# Mutating a minibinder against a plant ARM repeat protein

The target is an ARM repeat superfamily protein from a monocot (Liliopsida), possibly a single domain of it. Its binding site is a largely helical surface where hydrophobic side chains lie among polar and charged ones.

Target sequence: MVKDDAEECLRRLIYATAANSSKLTPSGLYLSVLQQDPEVRLAAYRLIAVLVVRPWSLMEVCSKQEIINMVTDAKMETTKKGMEARHECCAAISNALSTSNRLNDAALAGIAAKLQEAVKRGPYLAKRHIEAQPVVVTADRF

Starting binder, 64 residues: MSRRERRRRREYLRFILRKFEKIYRLVELMNSAGEDDEEVMIRVIDTPHDEVQEIYEERRRRRR

The two are predicted to dock like this:
Amino acid sequence: MVKDDAEECLRRLIYATAANSSKLTPSGLYLSVLQQDPEVRLAAYRLIAVLVVRPWSLMEVCSKQEIINMVTDAKMETTKKGMEARHECCAAISNALSTSNRLNDAALAGIAAKLQEAVKRGPYLAKRHIEAQPVVVTADRF
Amino acid sequence: MSRRERRRRREYLRFILRKFEKIYRLVELMNSAGEDDEEVMIRVIDTPHDEVQEIYEERRRRRR
């Protein structure tokens, strides 16, 4: 009972924050802040990661393909902190989708697959680059 | 974009950043609390209410 009230208050706070931003919804707010300076992006990754266990938050994040495209893009971050936060964000969304029993939806299944690939790739470009260069690599290695 | 618009944008992003950090800490507290920890849950209810009120008051100041 008290926990249910606290969860509803949290949800209202998130939607009020988004409404104040003229982006109207949490998904619009996330998309906007993920295009901003590294410090703001870092805060967004961390917030998304702790919220997505909640179904309403998971649905907001997955409602815009652009959000998924950005958090799964290894080139979004160049600092250790940023790379790790982005990767943990992907892992959190992926885990939430797996436990939500919603993978029967083809769109969500596609999003889940993209997230899992990004998680398997790891947070760092150098680590993925080394592991991803088999004998069939391109001739243009610059 | 003008210098004035850049300043307003940075002020807004700082406000959003501060909000995100406060919400993050609130959620960490909620996730770590036991299901029957009423004292923590009451604090979690009161904090979001105060934050929403702060958002509305900030909106009034920015209407200009």

Every structure and outcome here is a computed prediction, with no experiment behind it. Each variant is compared with the parent, the best design so far. Target residues are always marked as such; all others belong to the binder.

## M41->G + I45->T

Is M41->G + I45->T a stronger binder, a weaker binder, or no change?

Prediction: A weaker binder. In helix 2, M41 rests on target V2 and K3, and I45 on target D5, A6 and C9. Neither smaller replacement keeps a steady contact, the pose shifts, and N31 loses its hydrogen bond to target R54. This packing probably helps seat the binder. The parent stays.

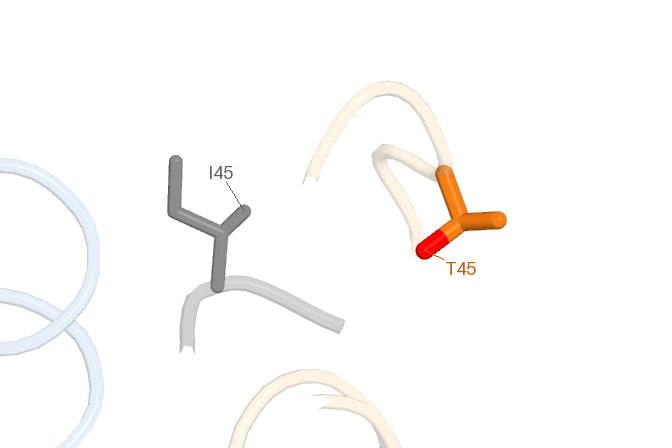
I45->T, with the old binder laid onto the new pose, the old side chain gray and the new orange; target residues, blue in close-ups, are too distant to be drawn. Throughout, dashed lines are the polar contacts of just the one model drawn; only those that persist from model to model count as bonds in the text.

## R10->Q + F20->D

Would R10->Q + F20->D bind more weakly than the parent, or more strongly?

Prediction: Far more weakly, most likely. R10 has no stable partner, but F20 reaches from helix 1 to target L29, Y30, V33, A43, A44 and L47. The variant cannot be placed reliably, plausibly because burying a charged aspartate in that hydrophobic patch is costly. It is dropped.

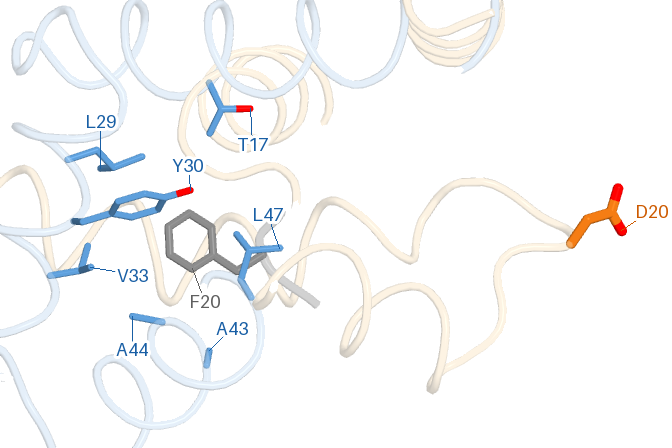
F20->D, laid onto the parent's pose, with target L29, Y30, V33, A43, A44 and L47.

## F20->L + I42->H

Is F20->L + I42->H beneficial, detrimental, or neutral?

Prediction: Beneficial. L20 stays hydrophobic, though it keeps only target V33 and A43 of the ring's partners. H42 settles against target V2, which I42 only grazes, and R62 gains a hydrogen bond to the backbone of target N20. Either mutation could be responsible, and both enter the new parent.

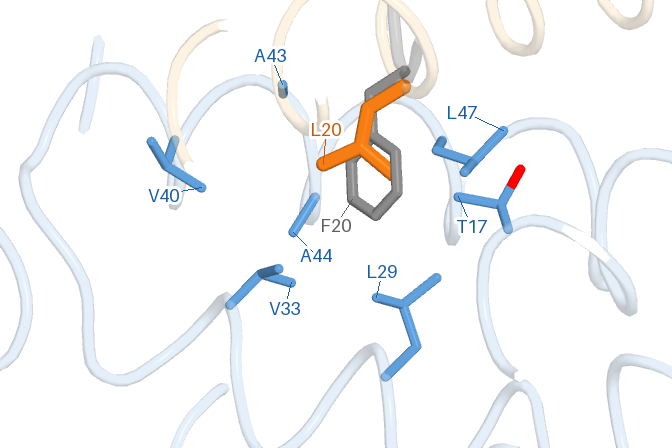
F20->L among target L29, V33, A43, A44 and L47.

## E21->Y + E38->P

Where does E21->Y + E38->P belong: stronger binder, weaker binder, or no change?

Prediction: A much weaker binder. Y21 trades a like-charge approach to target E39 for packing on target A43, while position 38 makes no lasting contact either way. However, Y24 loses target L47, V27 loses target L51, and N31 loses its hydrogen bond to the target V50 backbone. Loosening this end of helix 1 may outweigh the charge relief. The parent stays.

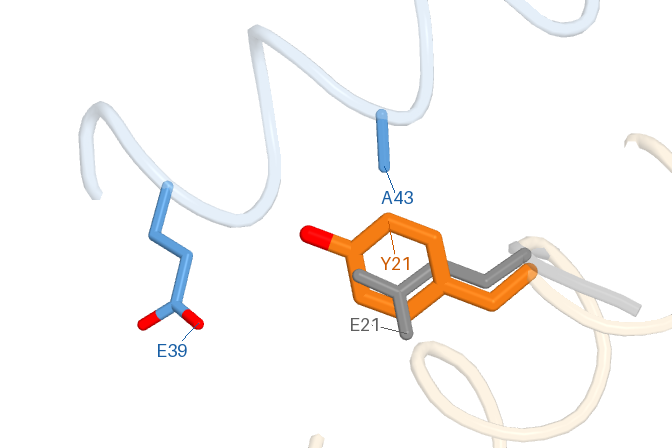
E21->Y beside target E39 and A43.

## R9->W + L26->Y

Would R9->W + L26->Y weaken binding or strengthen it?

Prediction: Weaken it greatly, most likely. W9 lies against target Q36 without the hydrogen bond R9 makes, and Y26 gives up leucine's faint contact with target L10 and L13. Y56 gains target N20, but R62 loses its bond there and I55 leaves target A16. The lost hydrogen bonds may contribute. Neither mutation is kept.

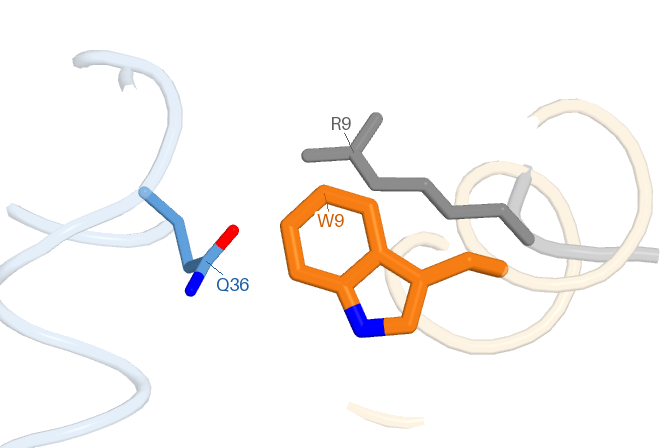
R9->W beside target Q36.

## E38->P + M41->Q

Which label fits E38->P + M41->Q: beneficial, detrimental, or neutral?

Prediction: Neutral. M41 covers target V2, K3 and A6, whereas Q41 reaches only target V2, which H42 now leaves. Position 38 still has no steady partner. Since proline is tolerated here, E21->Y becomes the likelier cause of the earlier loss. The parent is unchanged.

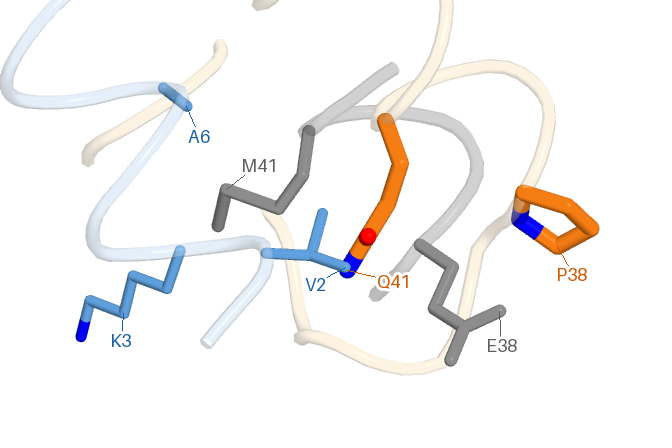
E38->P + M41->Q with target V2, K3 and A6.

## Y12->W + E51->D

Does Y12->W + E51->D give a stronger binder, a weaker binder, or no change?

Prediction: No change. W12 loses tyrosine's hydrogen bond to the target S21 backbone but spreads over target S21 and K23. Position 51 leaves target L13 to hydrogen-bond with target N20. Elsewhere, I16 gains packing while P48 loses it. The trades seem to cancel, and the parent stays.

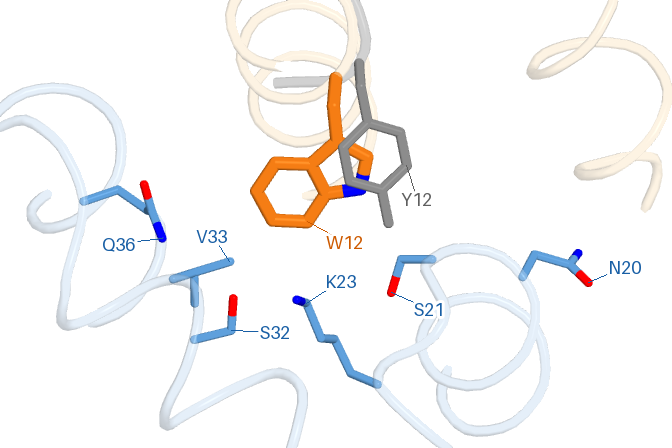
Y12->W near target N20, S21 and K23.

## F15->W + I23->L

Would F15->W + I23->L bind more weakly than the parent, or more strongly?

Prediction: More strongly, most likely. F15 only brushes target N20, while the larger W15 covers target N20 and S21. L23 keeps target I14 and L47 and exchanges target L13 for target T17. T47 and H49 replace P48 and E51 against target L13. The broader ring may suit this edge of the site, though its effect is not isolated. Both mutations join the parent.

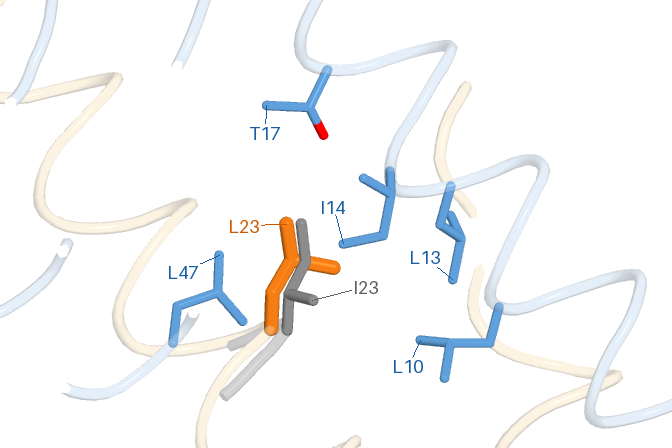
I23->L among target L10, L13, I14, T17 and L47.

## W15->Y + L17->W

Is W15->Y + L17->W beneficial, detrimental, or neutral?

Prediction: Neutral. Y15 lets go of target N20 and S21, while W17 meets target E39 and V40 just as leucine does. E21 moves from target E39 onto target A43, so reduced repulsion may offset the lost packing. The parent is retained.

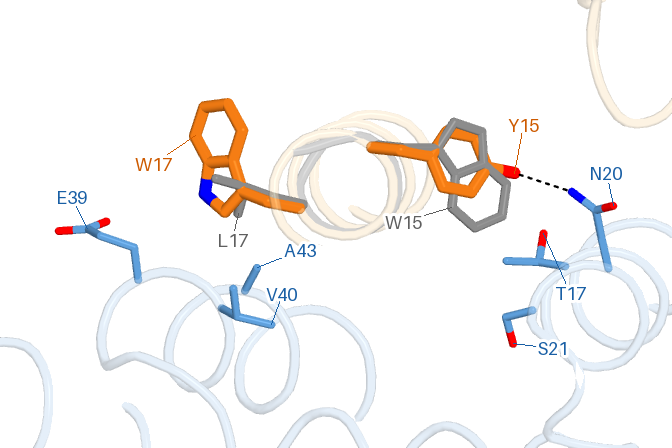
W15->Y + L17->W with target N20, S21, E39 and V40.

## L20->V + Y24->I

How would you sort L20->V + Y24->I: stronger binder, weaker binder, or no change?

Prediction: A weaker binder. V20 keeps target A43 but trades target V33 for target L47. I24 keeps target R46 and trades target V50 for target A43 and L47. Y12, W15 and L23 all lose contacts, suggesting that these shorter, beta-branched residues reseat helix 1 unfavorably. Neither is kept.

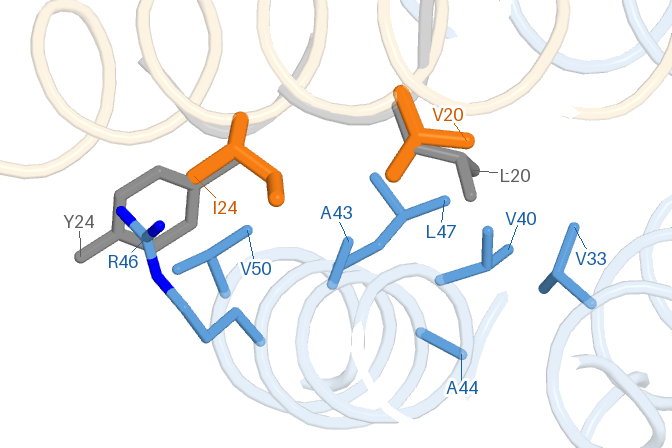
L20->V + Y24->I with target V33, A43, R46, L47 and V50.

## D46->N + T47->V

Would D46->N + T47->V loosen binding or tighten it?

Prediction: Probably neither; roughly equal. Position 46 has no steady contact before or after, and V47 sits on target L13 like the similarly shaped threonine. W15 loses target N20 and H49 loses target L13 without evident cost. The parent stays.

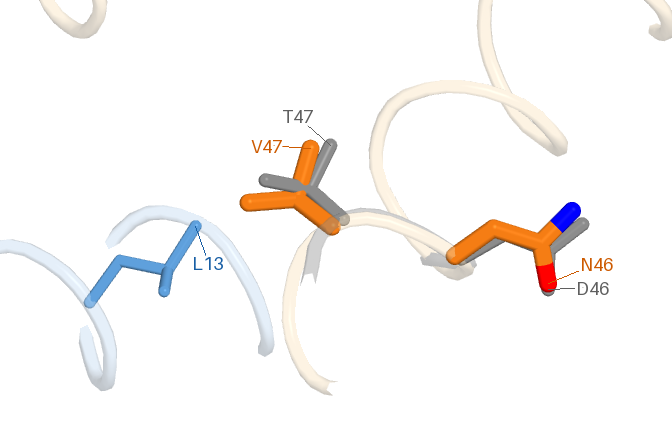
D46->N + T47->V beside target L13.

## D36->V + M41->Q

Which describes D36->V + M41->Q: beneficial, detrimental, or neutral?

Prediction: Detrimental. Loop residue D36 has no regular partner, and V36 only skims target A6. Q41 keeps target A6 but loses target V2 and K3, which H42 and E35 respectively also release. Since M41->Q is tolerated in an earlier parent, the cost may come from D36->V or from the combination in this background. The variant is dropped.

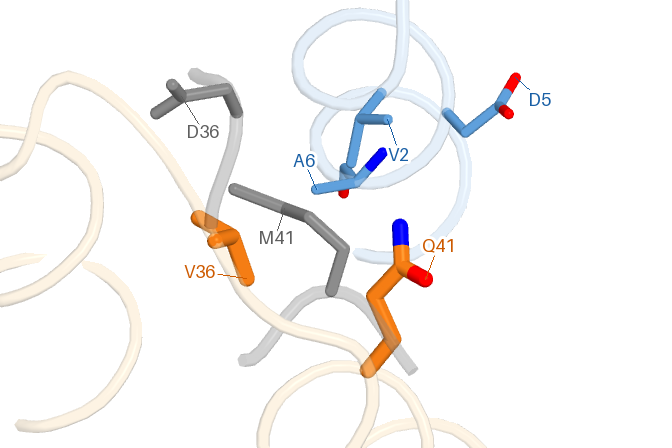
D36->V + M41->Q, with the old binder laid onto the new pose, near target V2, D5 and A6.

## M1->L + R3->V

Is M1->L + R3->V a stronger binder, a weaker binder, or no change?

Prediction: No change. Neither position engages the target steadily before or after, which probably explains the tolerance. H49 slips off target L13 at no apparent cost. The parent stands.

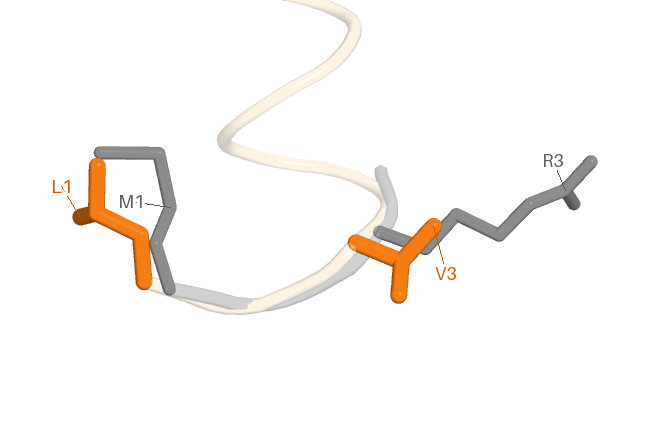
M1->L + R3->V, with no target residue near enough to draw.

## L23->M + I45->L

Would L23->M + I45->L bind more weakly than the parent, or more strongly?

Prediction: Probably about equally. M23 retains target I14, T17 and L47 and adds target L13, which T47 leaves. L45 holds target D5 and A6 but cedes target C9 to H49. Both substitutes are hydrophobic and seem to cover much the same surface. Neither is carried forward.

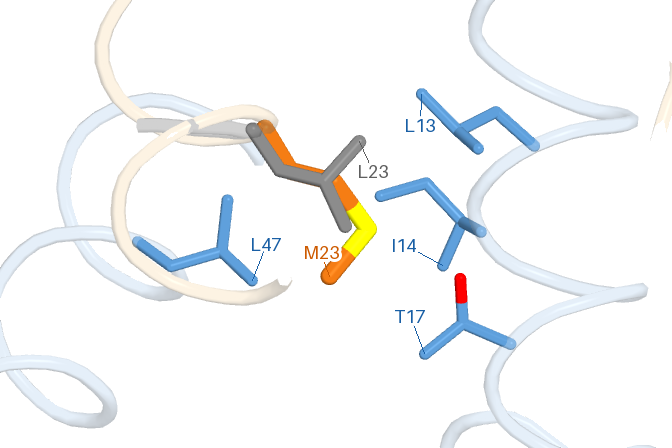
L23->M among target L13, I14, T17 and L47.

## E35->P + R63->A

Is E35->P + R63->A beneficial, detrimental, or neutral?

Prediction: Neutral. P35 leans on target K3 as glutamate does, suggesting that this loop position can do without a negative charge. Position 63 has no stable contact in either form. The parent stays.

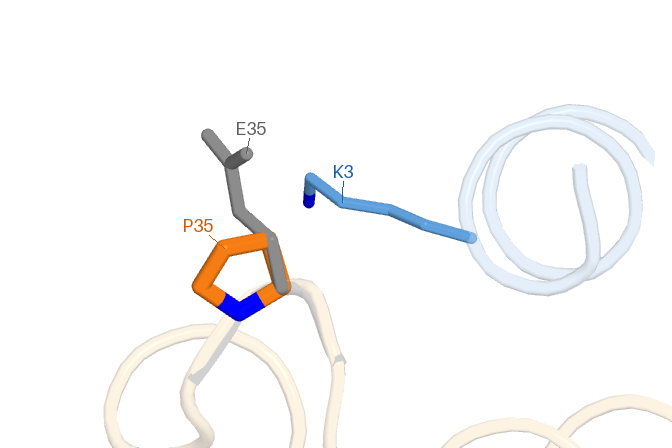
E35->P beside target K3.

## L20->V + V44->L

Where does L20->V + V44->L fall: stronger binder, weaker binder, or no change?

Prediction: A weaker binder. V20 again swaps target V33 for target L47. V44 fits against target A6 and L10, whereas the longer L44 merely grazes target A6. Y12 and W15 both leave target S21. A second setback with V20 casts suspicion on it, although it is never tried alone. The parent is kept.

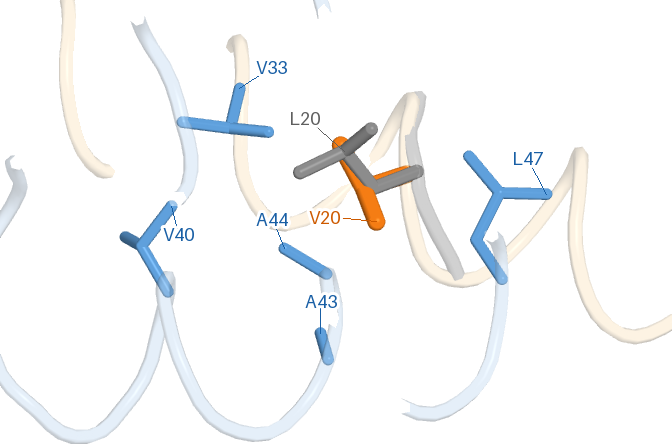
L20->V among target V33, V40, A43, A44 and L47.

## L17->Y + Y24->H

Would L17->Y + Y24->H weaken binding or strengthen it?

Prediction: Probably neither. Y17 keeps target E39 and V40 and adds target A43, while H24 keeps target R46 and V50 and adds target L47. The rings appear to fill the old roles, and the extra contacts bring no clear gain. The parent stands.

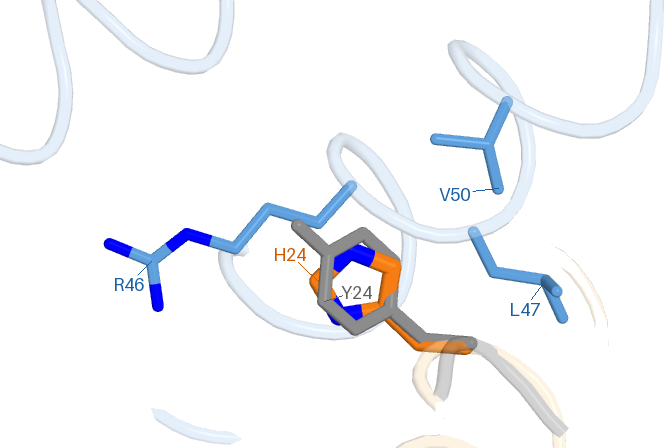
Y24->H beside target R46, L47 and V50.

## Y12->L + E35->Q

Which label suits Y12->L + E35->Q: beneficial, detrimental, or neutral?

Prediction: Detrimental. L12 loses tyrosine's contact with target S21, and W15 comes away from target N20 and S21. Q35 still touches target K3. Given the tolerance of P35 and W12, losing the aromatic ring at 12 is the likelier cause. Neither mutation is kept.

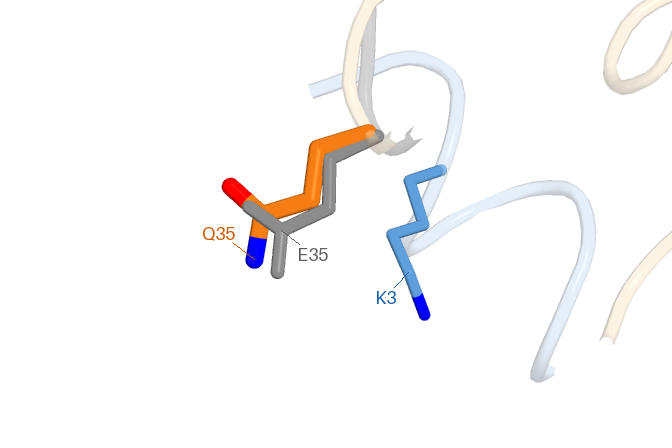
E35->Q beside target K3.

## I16->V + L26->F

Does I16->V + L26->F give a stronger binder, a weaker binder, or no change?

Prediction: A much weaker binder. I16 reaches target L29, but the shorter V16 only brushes target V33 and V40. F26, like leucine, hardly meets target L13. Y12 loses target S21, and W15 loses target N20 and S21. I16 may support those rings, or a ring at 26 may disturb the binder; the contacts do not fully explain so large a drop. The parent stays.

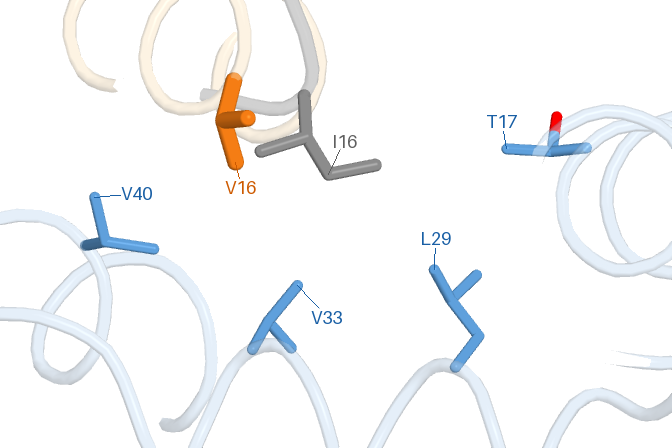
I16->V with target T17, L29, V33 and V40.

## The final design and what the target favors

The best design carries F15->W + F20->L + I23->L + I42->H. It is predicted to improve on the start, and its interface is modelled with confidence.

Final sequence: MSRRERRRRREYLRWILRKLEKLYRLVELMNSAGEDDEEVMHRVIDTPHDEVQEIYEERRRRRR

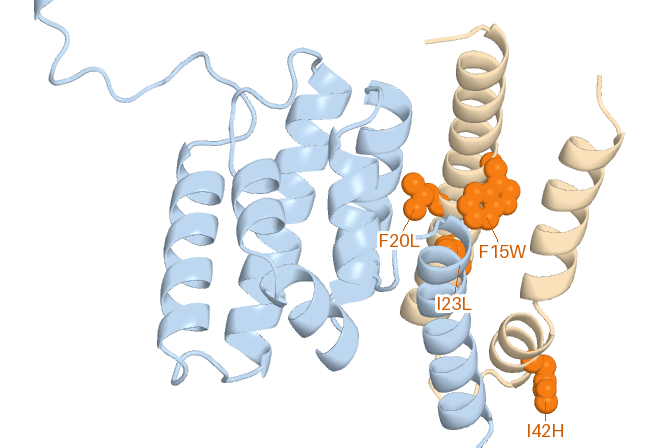
The final complex, with the target pale blue, the binder pale orange and side chains that differ from the start as orange spheres.

Because mutations come in pairs, preferences at single positions are inferences. The predictions favor a hydrophobic face on helix 1: I16 on target L29, L20 on target V33 and A43, and leucine or methionine at 23 on target I14, T17 and L47. V27 and M30, never mutated, extend this face to target L10.

Around that core, they favor an aromatic residue at 12 and probably tryptophan at 15 near target S21, tyrosine or histidine at 24 against target R46 and V50, and retained hydrogen bonds from R9 to target Q36 and from N31 to target V50 and R54. On helix 2, they favor M41, H42, V44 and isoleucine or leucine at 45, covering the target's first helix.

The predictions argue against aspartate or valine at 20, shrinking 41 and 45 together, and tyrosine at 21. They also disfavor both variants with an aromatic ring at 26, although the accompanying R9->W and I16->V could account for those losses.